# A nanobody against an archaeal nuclease domain, change by change

The starting design is a 121-residue nanobody that sits on its target mainly through CDR3, with support from CDR1 and CDR2. The target is the Phage-Barnase-EndoU-ColicinE5/D-RelE like nuclease 2 domain-containing protein from a Candidatus Bathyarchaeota archaeon.

Target sequence: MEGCDEFTVSDNVVKHVFKRHRDWVNMIGLRSVEDVKTFMMDVLKRPDEVYRDNFNGNIRYFLRRISDDYWLCVITVGSEARTAYLINQKKYSRYRVARWL

Starting nanobody: QVQLQESGGGLVQAGGSLRLSCAASGRGIRILDAGWYRQAPGKERELVATITYGGDTDYADSVRGRFTIARDNAKNTVYLQMNSLNPEDTAVYYCNADLKYRDEPEEYQYWGQGTQVTVSS

A model of the two together, with the target as the first chain:
Amino acid sequence: MEGCDEFTVSDNVVKHVFKRHRDWVNMIGLRSVEDVKTFMMDVLKRPDEVYRDNFNGNIRYFLRRISDDYWLCVITVGSEARTAYLINQKKYSRYRVARWL
Amino acid sequence: QVQLQESGGGLVQAGGSLRLSCAASGRGIRILDAGWYRQAPGKERELVATITYGGDTDYADSVRGRFTIARDNAKNTVYLQMNSLNPEDTAVYYCNADLKYRDEPEEYQYWGQGTQVTVSS
Repeated sequence: MEGCDEFTVSDNVVKHVFKRHRDWVNMIGLRSVEDVKTFMMDVLKRPDEVYRDNFNGNIRYFLRRISDDYWLCVITVGSEARTAYLINQKKYSRYRVARWL
Repeated sequence: QVQLQESGGGLVQAGGSLRLSCAASGRGIRILDAGWYRQAPGKERELVATITYGGDTDYADSVRGRFTIARDNAKNTVYLQMNSLNPEDTAVYYCNADLKYRDEPEEYQYWGQGTQVTVSS
């Protein structure tokens, strides 16, 4: 009944995050693949803000505020997480006009 | 295969004008932030002009008032209108842009191959 399992965060996505976007993982102090999966799932289940992509409606942006200056942005295609990275205020403002509905 | 292709370079007399184009090729793609850079022989590559996806522009002091950067999102093309050219503008001009594919959540940054602009006195 509850949609608590509607999202997927695969091992491959976590490997991508470690390779390309490790800065937020280090900033939060997460150390394992499982910790990163758990955190990304938490953001997907309890986001502060959610937006749809203005170019592809199957893409959604799930934002969790993690400090005064940063959000973690987890991005899905359908119900699958594909990446997660930090956005600062400058990038947030750009996404408001360039990416989000 | 996606790439940025510059065009519009050439030889022009001092005081003349040229319009450079930078087109992104490929299906389901948008140019996000973009810019023009130039490199004269023996010099480092320098920023000329930038344009954001939202249309905000900025210029190097050496070209402000003479050059105009613009975009046409429907054609996936960024332009540099160069007026009142002088010999010091002689360089290879490069386009740099962040590209977003429809089905990809991440951006990719590309450089064009460059187009020669030569201003004779």

Numbering runs sequentially along each chain, without an antibody scheme. In CDR3, Glu106 hydrogen-bonds to target His16, His21 and Thr83, Pro105 rests on target strand residues Ile75 and Arg82, and Glu107 pairs with Arg94 and Arg99 in a helical part of the target. Binder Asp33 and Tyr53 meet the same helical region, while binder Arg30, Arg102 and Asp103 hold the target loop from Asn54 to Asn56.

All structures and effects on binding here are computed predictions, not measurements.

## Trial 1: Gly28Leu

Gly28 in CDR1, which only grazes target Phe55, becomes leucine. Predicted binding is unchanged, and glycine stays. Leucine makes no more of Phe55 than glycine does, and elsewhere binder Glu107 loses its salt bridge to target Arg94 at no evident cost.

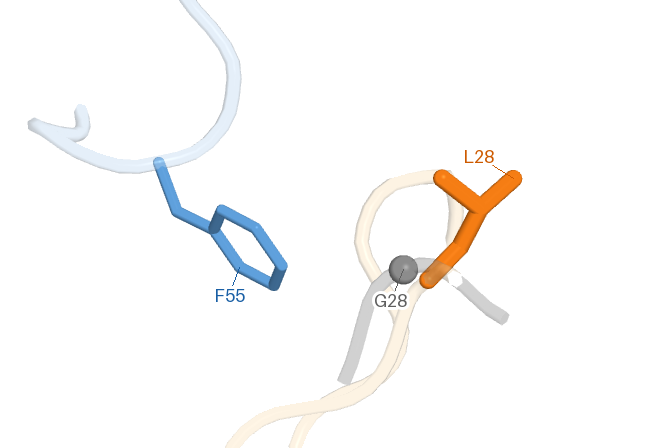
Gly28Leu, with the old residue in gray, the new one in orange and target Phe55 in blue. Each close-up shows one of several predicted models, with close polar atoms joined by dashes; the text goes by what most predictions agree on, which may be fewer bonds.

## Trial 2: Arg30Met and Leu32Tyr

Two CDR1 residues change together: Arg30, which hydrogen-bonds to target Asn54 and lies against Phe55, and Leu32, which brushes target Arg94 and Arg99. The pair is predicted to impair binding and is dropped. The nanobody cannot be placed reliably, and this trial alone cannot say which change is responsible.

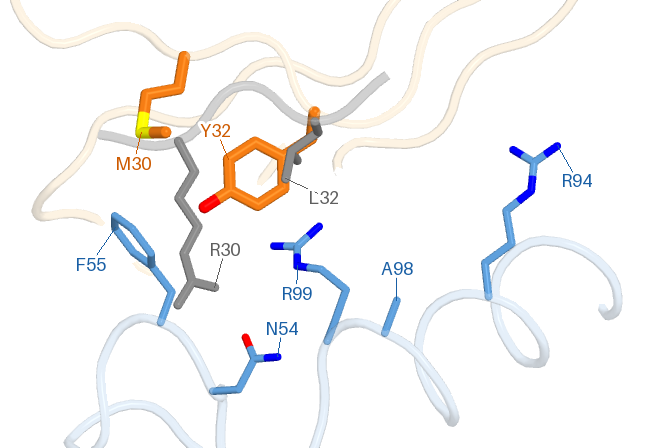
Arg30Met and Leu32Tyr with target Asn54, Phe55, Arg94, Ala98 and Arg99.

## Trial 3: Arg102Ser

Serine replaces Arg102 in CDR3, which lies along target Phe55 and Asn56 and hydrogen-bonds to both. The modelled interaction gets weaker, so arginine remains. No dependable pose emerges, but serine is plausibly too short to cover this loop.

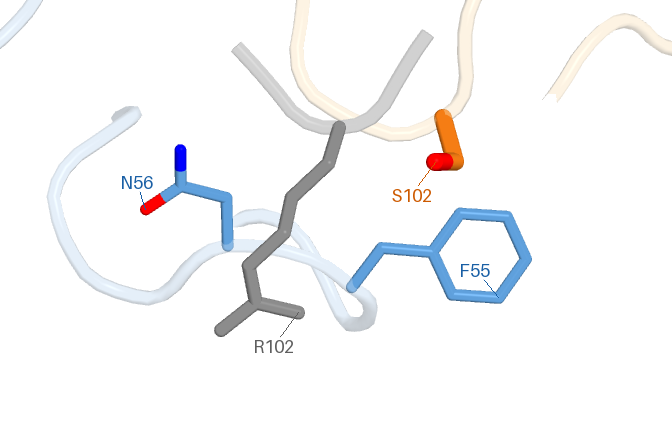
Arg102Ser beside target Phe55 and Asn56.

## Trial 4: Glu104Arg

This change reverses the charge of Glu104, a CDR3 residue in marginal contact with target Ile59. It is disfavored by the calculation and set aside. The binding geometry is uncertain, though a positive charge may be unwelcome on so arginine-rich a surface.

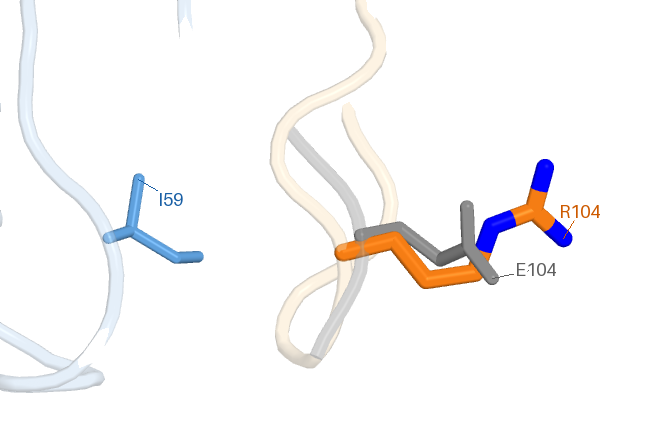
Glu104Arg near target Ile59.

## Trial 5: Leu32Tyr

Leu32, at the fringe of target Arg94 and Arg99, now becomes tyrosine on its own. Predicted binding is improved, and this becomes the working design. Tyr32 settles against target Arg99, probably because a flat ring offers arginine a better surface than branched leucine does. The loss in trial 2 now points to Arg30Met.

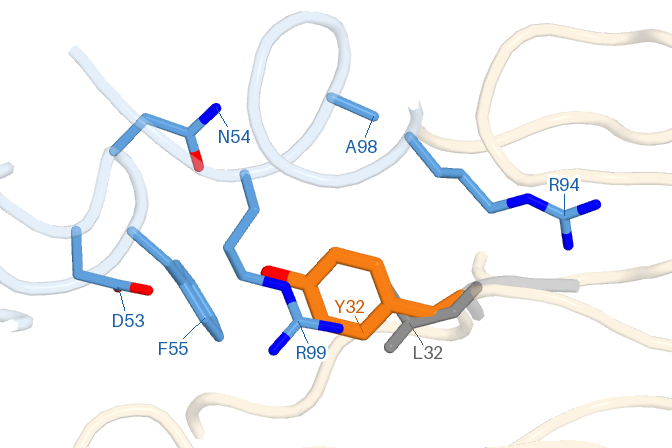
Leu32Tyr with target residues including Phe55, Arg94 and Arg99.

## Trial 6: Tyr32Leu and Glu107Asp

Tyr32, resting on target Arg99, reverts to leucine, while Glu107, salt-bridged to the same arginine, shortens to aspartate. The combination is predicted to weaken binding and is not kept. Asp107 preserves the bridge, but Leu32 hardly reaches Arg99, and binder Glu106 comes away from target Tyr85. Given trial 5, the missing ring is the likelier cause.

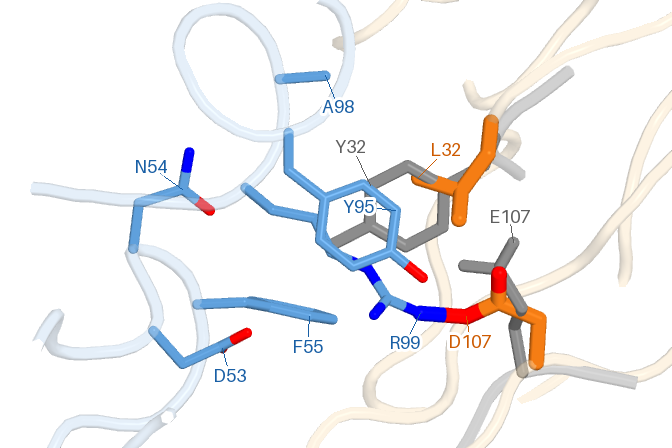
Tyr32Leu and Glu107Asp with target residues including Phe55, Tyr95 and Arg99.

## Trial 7: Tyr32Arg

Arginine takes the place of Tyr32 and its ring contact with target Arg99. Predicted binding is sharply reduced, and tyrosine stays. There is no trustworthy pose to inspect, but repulsion between the two arginines would be a natural explanation.

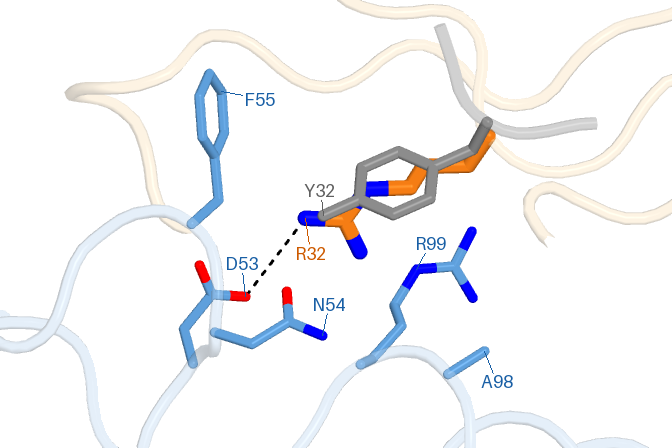
Tyr32Arg with target residues including Phe55, Ala98 and Arg99.

## Trial 8: Arg102Lys

Arg102, stretched along target Phe55 and Asn56, becomes lysine. The calculation has no real preference, so the working design keeps arginine. Lysine gives up the hydrogen bond to the Phe55 backbone but retains the packing and its own backbone bond to Asn56. Set beside serine, this suggests that a long, positive side chain matters more than the lost bond.

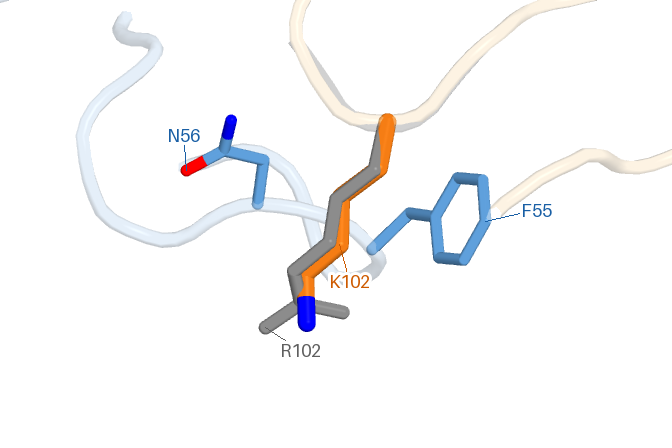
Arg102Lys beside target Phe55 and Asn56.

## Trial 9: Tyr108Pro

Proline replaces Tyr108 in CDR3, which leans on target Arg20. The modelled interaction is about as strong as before, and the change is not adopted. The pose shifts, however: Pro108 meets target His21 and Tyr85, and its backbone hydrogen-bonds to Arg20. Binder Asp98 and Glu104 gain salt bridges to target Lys91 and Arg82, respectively, while binder Arg30 leaves the target loop and Tyr53 leaves target Ala98. Gains and losses appear to cancel.

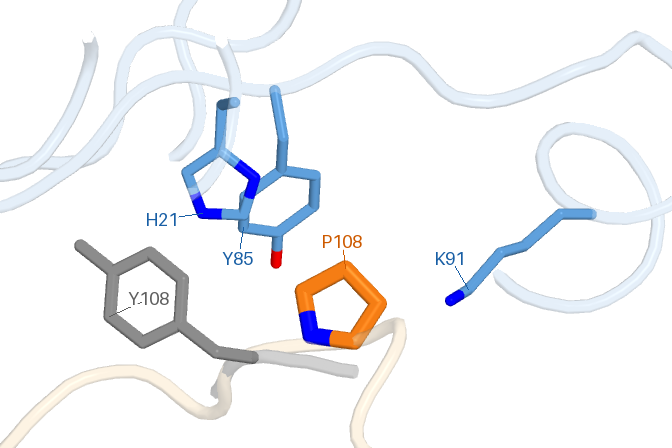
Tyr108Pro with target His21, Tyr85 and Lys91, the old binder superposed on the new pose.

## Trial 10: Glu107Asp

Glu107, paired with target Arg99, is shortened with Tyr32 left in place. Predicted binding is essentially unchanged, and glutamate is retained. Aspartate makes the same salt bridge, so either acid seems to serve, which supports blaming Tyr32Leu in trial 6.

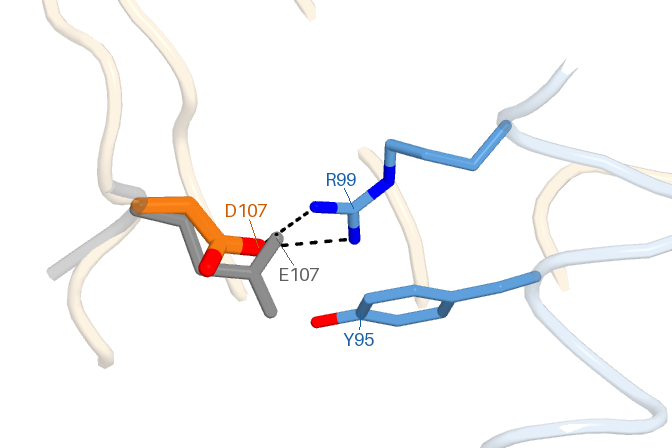
Glu107Asp with target Tyr95 and Arg99.

## Trial 11: Tyr32Gln

Tyr32, still against target Arg99, becomes glutamine. This is strongly disfavored by the calculation and discarded. The complex has no well-defined arrangement. Since glutamine is neutral, repulsion cannot be the whole story at this position; it seems to prefer a ring or at least a nonpolar surface.

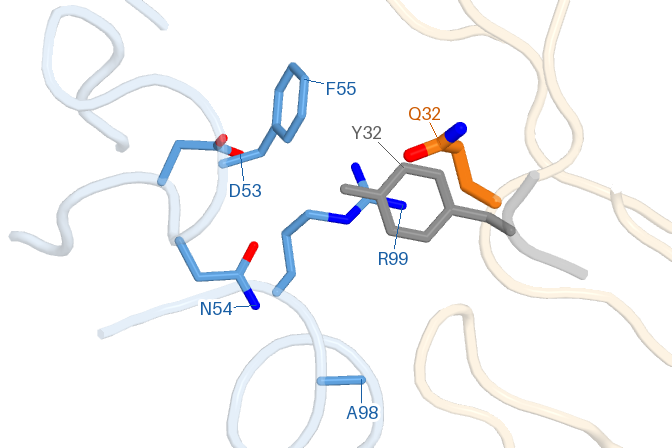
Tyr32Gln with target residues including Phe55, Ala98 and Arg99.

## Trial 12: Lys100Arg and Tyr110Phe

In CDR3, Lys100, now salt-bridged to target Asp53, becomes arginine, and Tyr110, which has no consistent target contact, becomes phenylalanine. The pair is predicted to strengthen binding, and both are carried forward. Arg100 keeps the bridge and adds packing against target Phe55, despite approaching the like charge of target Arg99. Binder Tyr32, Glu106 and Glu107 gain packing with target Ala98, His16 and Arg99, respectively. Phe110 still finds no steady partner, but neither change is tested alone, so the credit belongs to the pair.

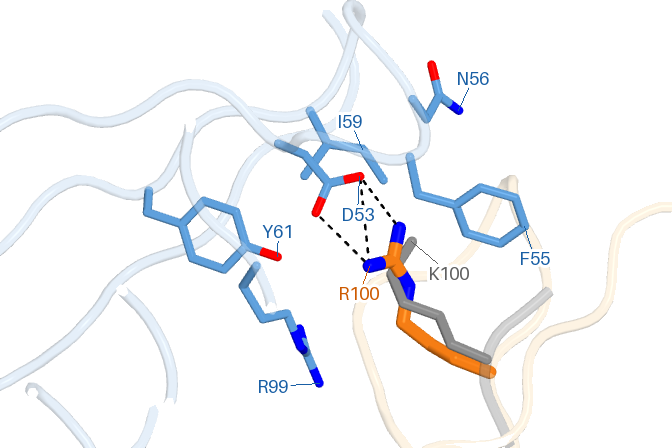
Lys100Arg with target residues including Asp53, Phe55 and Arg99.

## Trial 13: Glu107Arg

Glu107, which both lies against target Arg99 and pairs with its charge, becomes arginine. The modelled interaction gets much weaker, so glutamate stays. No reliable placement is found. With aspartate tolerated, the likely problem is that an attraction has become a repulsion.

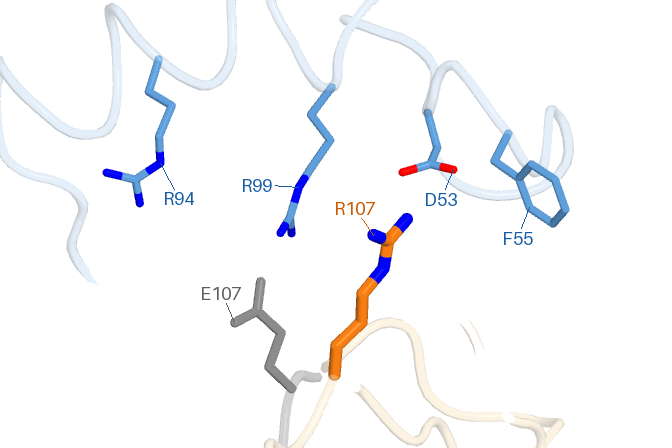
Glu107Arg with target Asp53, Phe55, Arg94 and Arg99.

## Trial 14: Arg30Leu

Leucine replaces Arg30, the CDR1 partner of target Asn54 and Phe55. The change is predicted to impair binding greatly and is dropped. Leucine still touches Phe55 but cannot hydrogen-bond to Asn54 through its side chain. Binder Arg100 also loses its packing on Phe55, binder Arg102 its bond to that residue's backbone, and Tyr32 its contact with target Ala98. The hold on the loop seems to loosen more than a new contact between binder Glu106 and target Arg20 can repay.

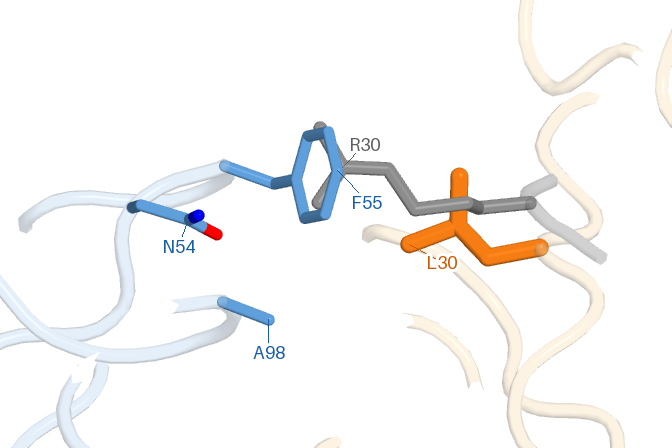
Arg30Leu with target Asn54, Phe55 and Ala98.

## Trial 15: Arg30Trp

The same Arg30, against target Asn54 and Phe55, becomes tryptophan. Predicted binding is greatly reduced, and arginine remains. The nanobody adopts a different pose, in which Trp30 has no lasting target contact. Methionine, leucine and tryptophan together suggest that hydrophobic bulk cannot stand in for arginine's charged, hydrogen-bonding tip.

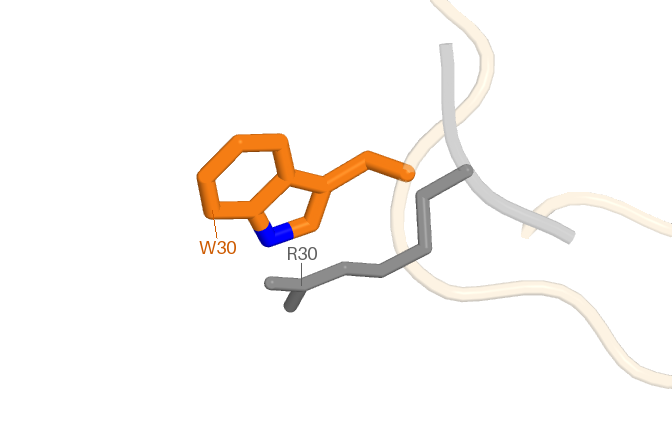
Arg30Trp, with the old binder superposed on the new pose and no target residue within drawing range.

## Trial 16: Tyr32Phe

Tyr32, lying on target Ala98 and Arg99, loses its hydroxyl. The change is favored by the calculation and joins the working design. Phe32 now contacts target Phe55 and Arg99. Binder Asp33 gains a salt bridge to that arginine, while Thr52 meets target Arg94 and Pro105 meets target Val77. Binder Arg100 no longer crowds target Arg99, although the hydrogen bonds from Arg30 to target Asn54 and from Pro105 to target Arg99 disappear. A plain ring probably keeps what tyrosine offers while fitting better beside nonpolar Phe55.

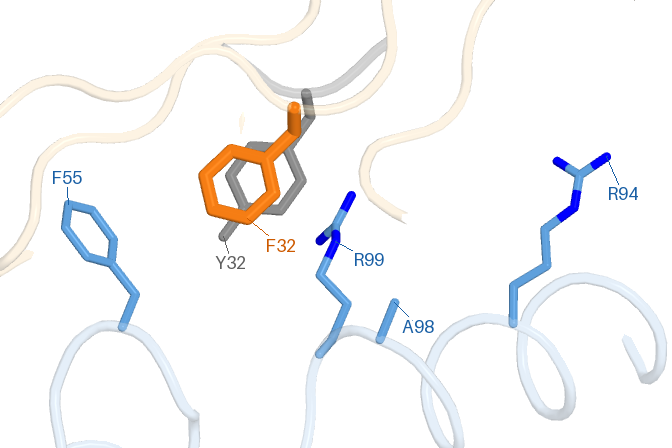
Tyr32Phe with target Phe55, Arg94, Ala98 and Arg99.

## Trial 17: Tyr108Pro

Tyr108, still on target Arg20, again becomes proline, now alongside Phe32, Arg100 and Phe110. The modelled interaction gets stronger, and proline is kept. As in trial 9, the pose shifts and Pro108 packs against target His21 and Tyr85, with a backbone hydrogen bond to Arg20. Binder Asp98 pairs with target Lys91, and the Asp103 backbone bonds to target Asn56. Binder Arg30 and Arg102 release target Phe55, but binder Tyr53 moves onto it. Perhaps the shift now pays because Phe32, Tyr53 and Arg100 keep that target ring covered.

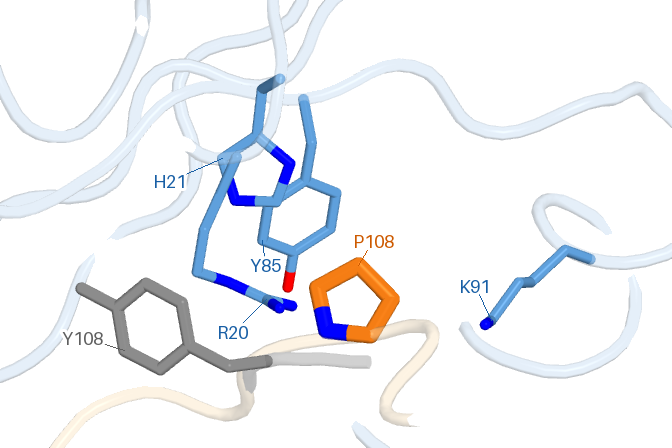
Tyr108Pro with target Arg20, His21, Tyr85 and Lys91, the old binder superposed on the new pose.

## The resulting design: Leu32Phe, Lys100Arg, Tyr108Pro and Tyr110Phe

The design from trial 17 is the best overall, with a confidently modelled interface and predicted binding far better than at the start.

Final nanobody: QVQLQESGGGLVQAGGSLRLSCAASGRGIRIFDAGWYRQAPGKERELVATITYGGDTDYADSVRGRFTIARDNAKNTVYLQMNSLNPEDTAVYYCNADLRYRDEPEEPQFWGQGTQVTVSS

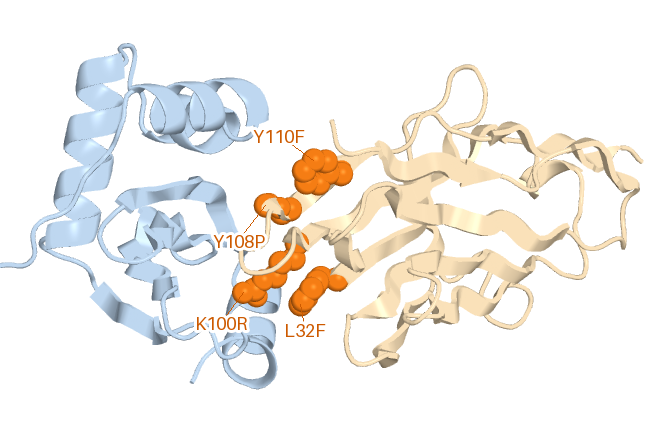
The whole final complex, with the target pale blue, the binder pale orange and the changed side chains as orange spheres.

## What this target wants from a binder

The predictions favor aromatic packing around target Phe55 and Arg99. Phenylalanine at binder position 32 touches both, and Tyr53 and Arg100 also cover Phe55, with Arg100 pairing with target Asp53. Arg100 is favored only as tested together with Phe110, which ends up against target Arg20.

They also favor acids facing the target's basic residues: binder Asp33 and Glu106 pair with target Arg99, Asp98 with Lys91, Glu104 with Arg82, and Glu107 with Arg20. Glu107 now occupies the target's His16, His21 and Thr83 site, originally held by Glu106. Prolines supply compact packing on either side, Pro105 on the target's strands and Pro108 on target His21 and Tyr85, though Pro108 helps only in the later background.

The calculations argue against arginine at binder positions 32, 104 or 107, glutamine at 32, serine at 102 and hydrophobic replacements at 30. The last two warnings come from earlier poses, since Arg30 and Arg102 are not among the final contacts. What a position needs can depend on the rest of the interface, so a neutral change is worth revisiting after other positions have changed.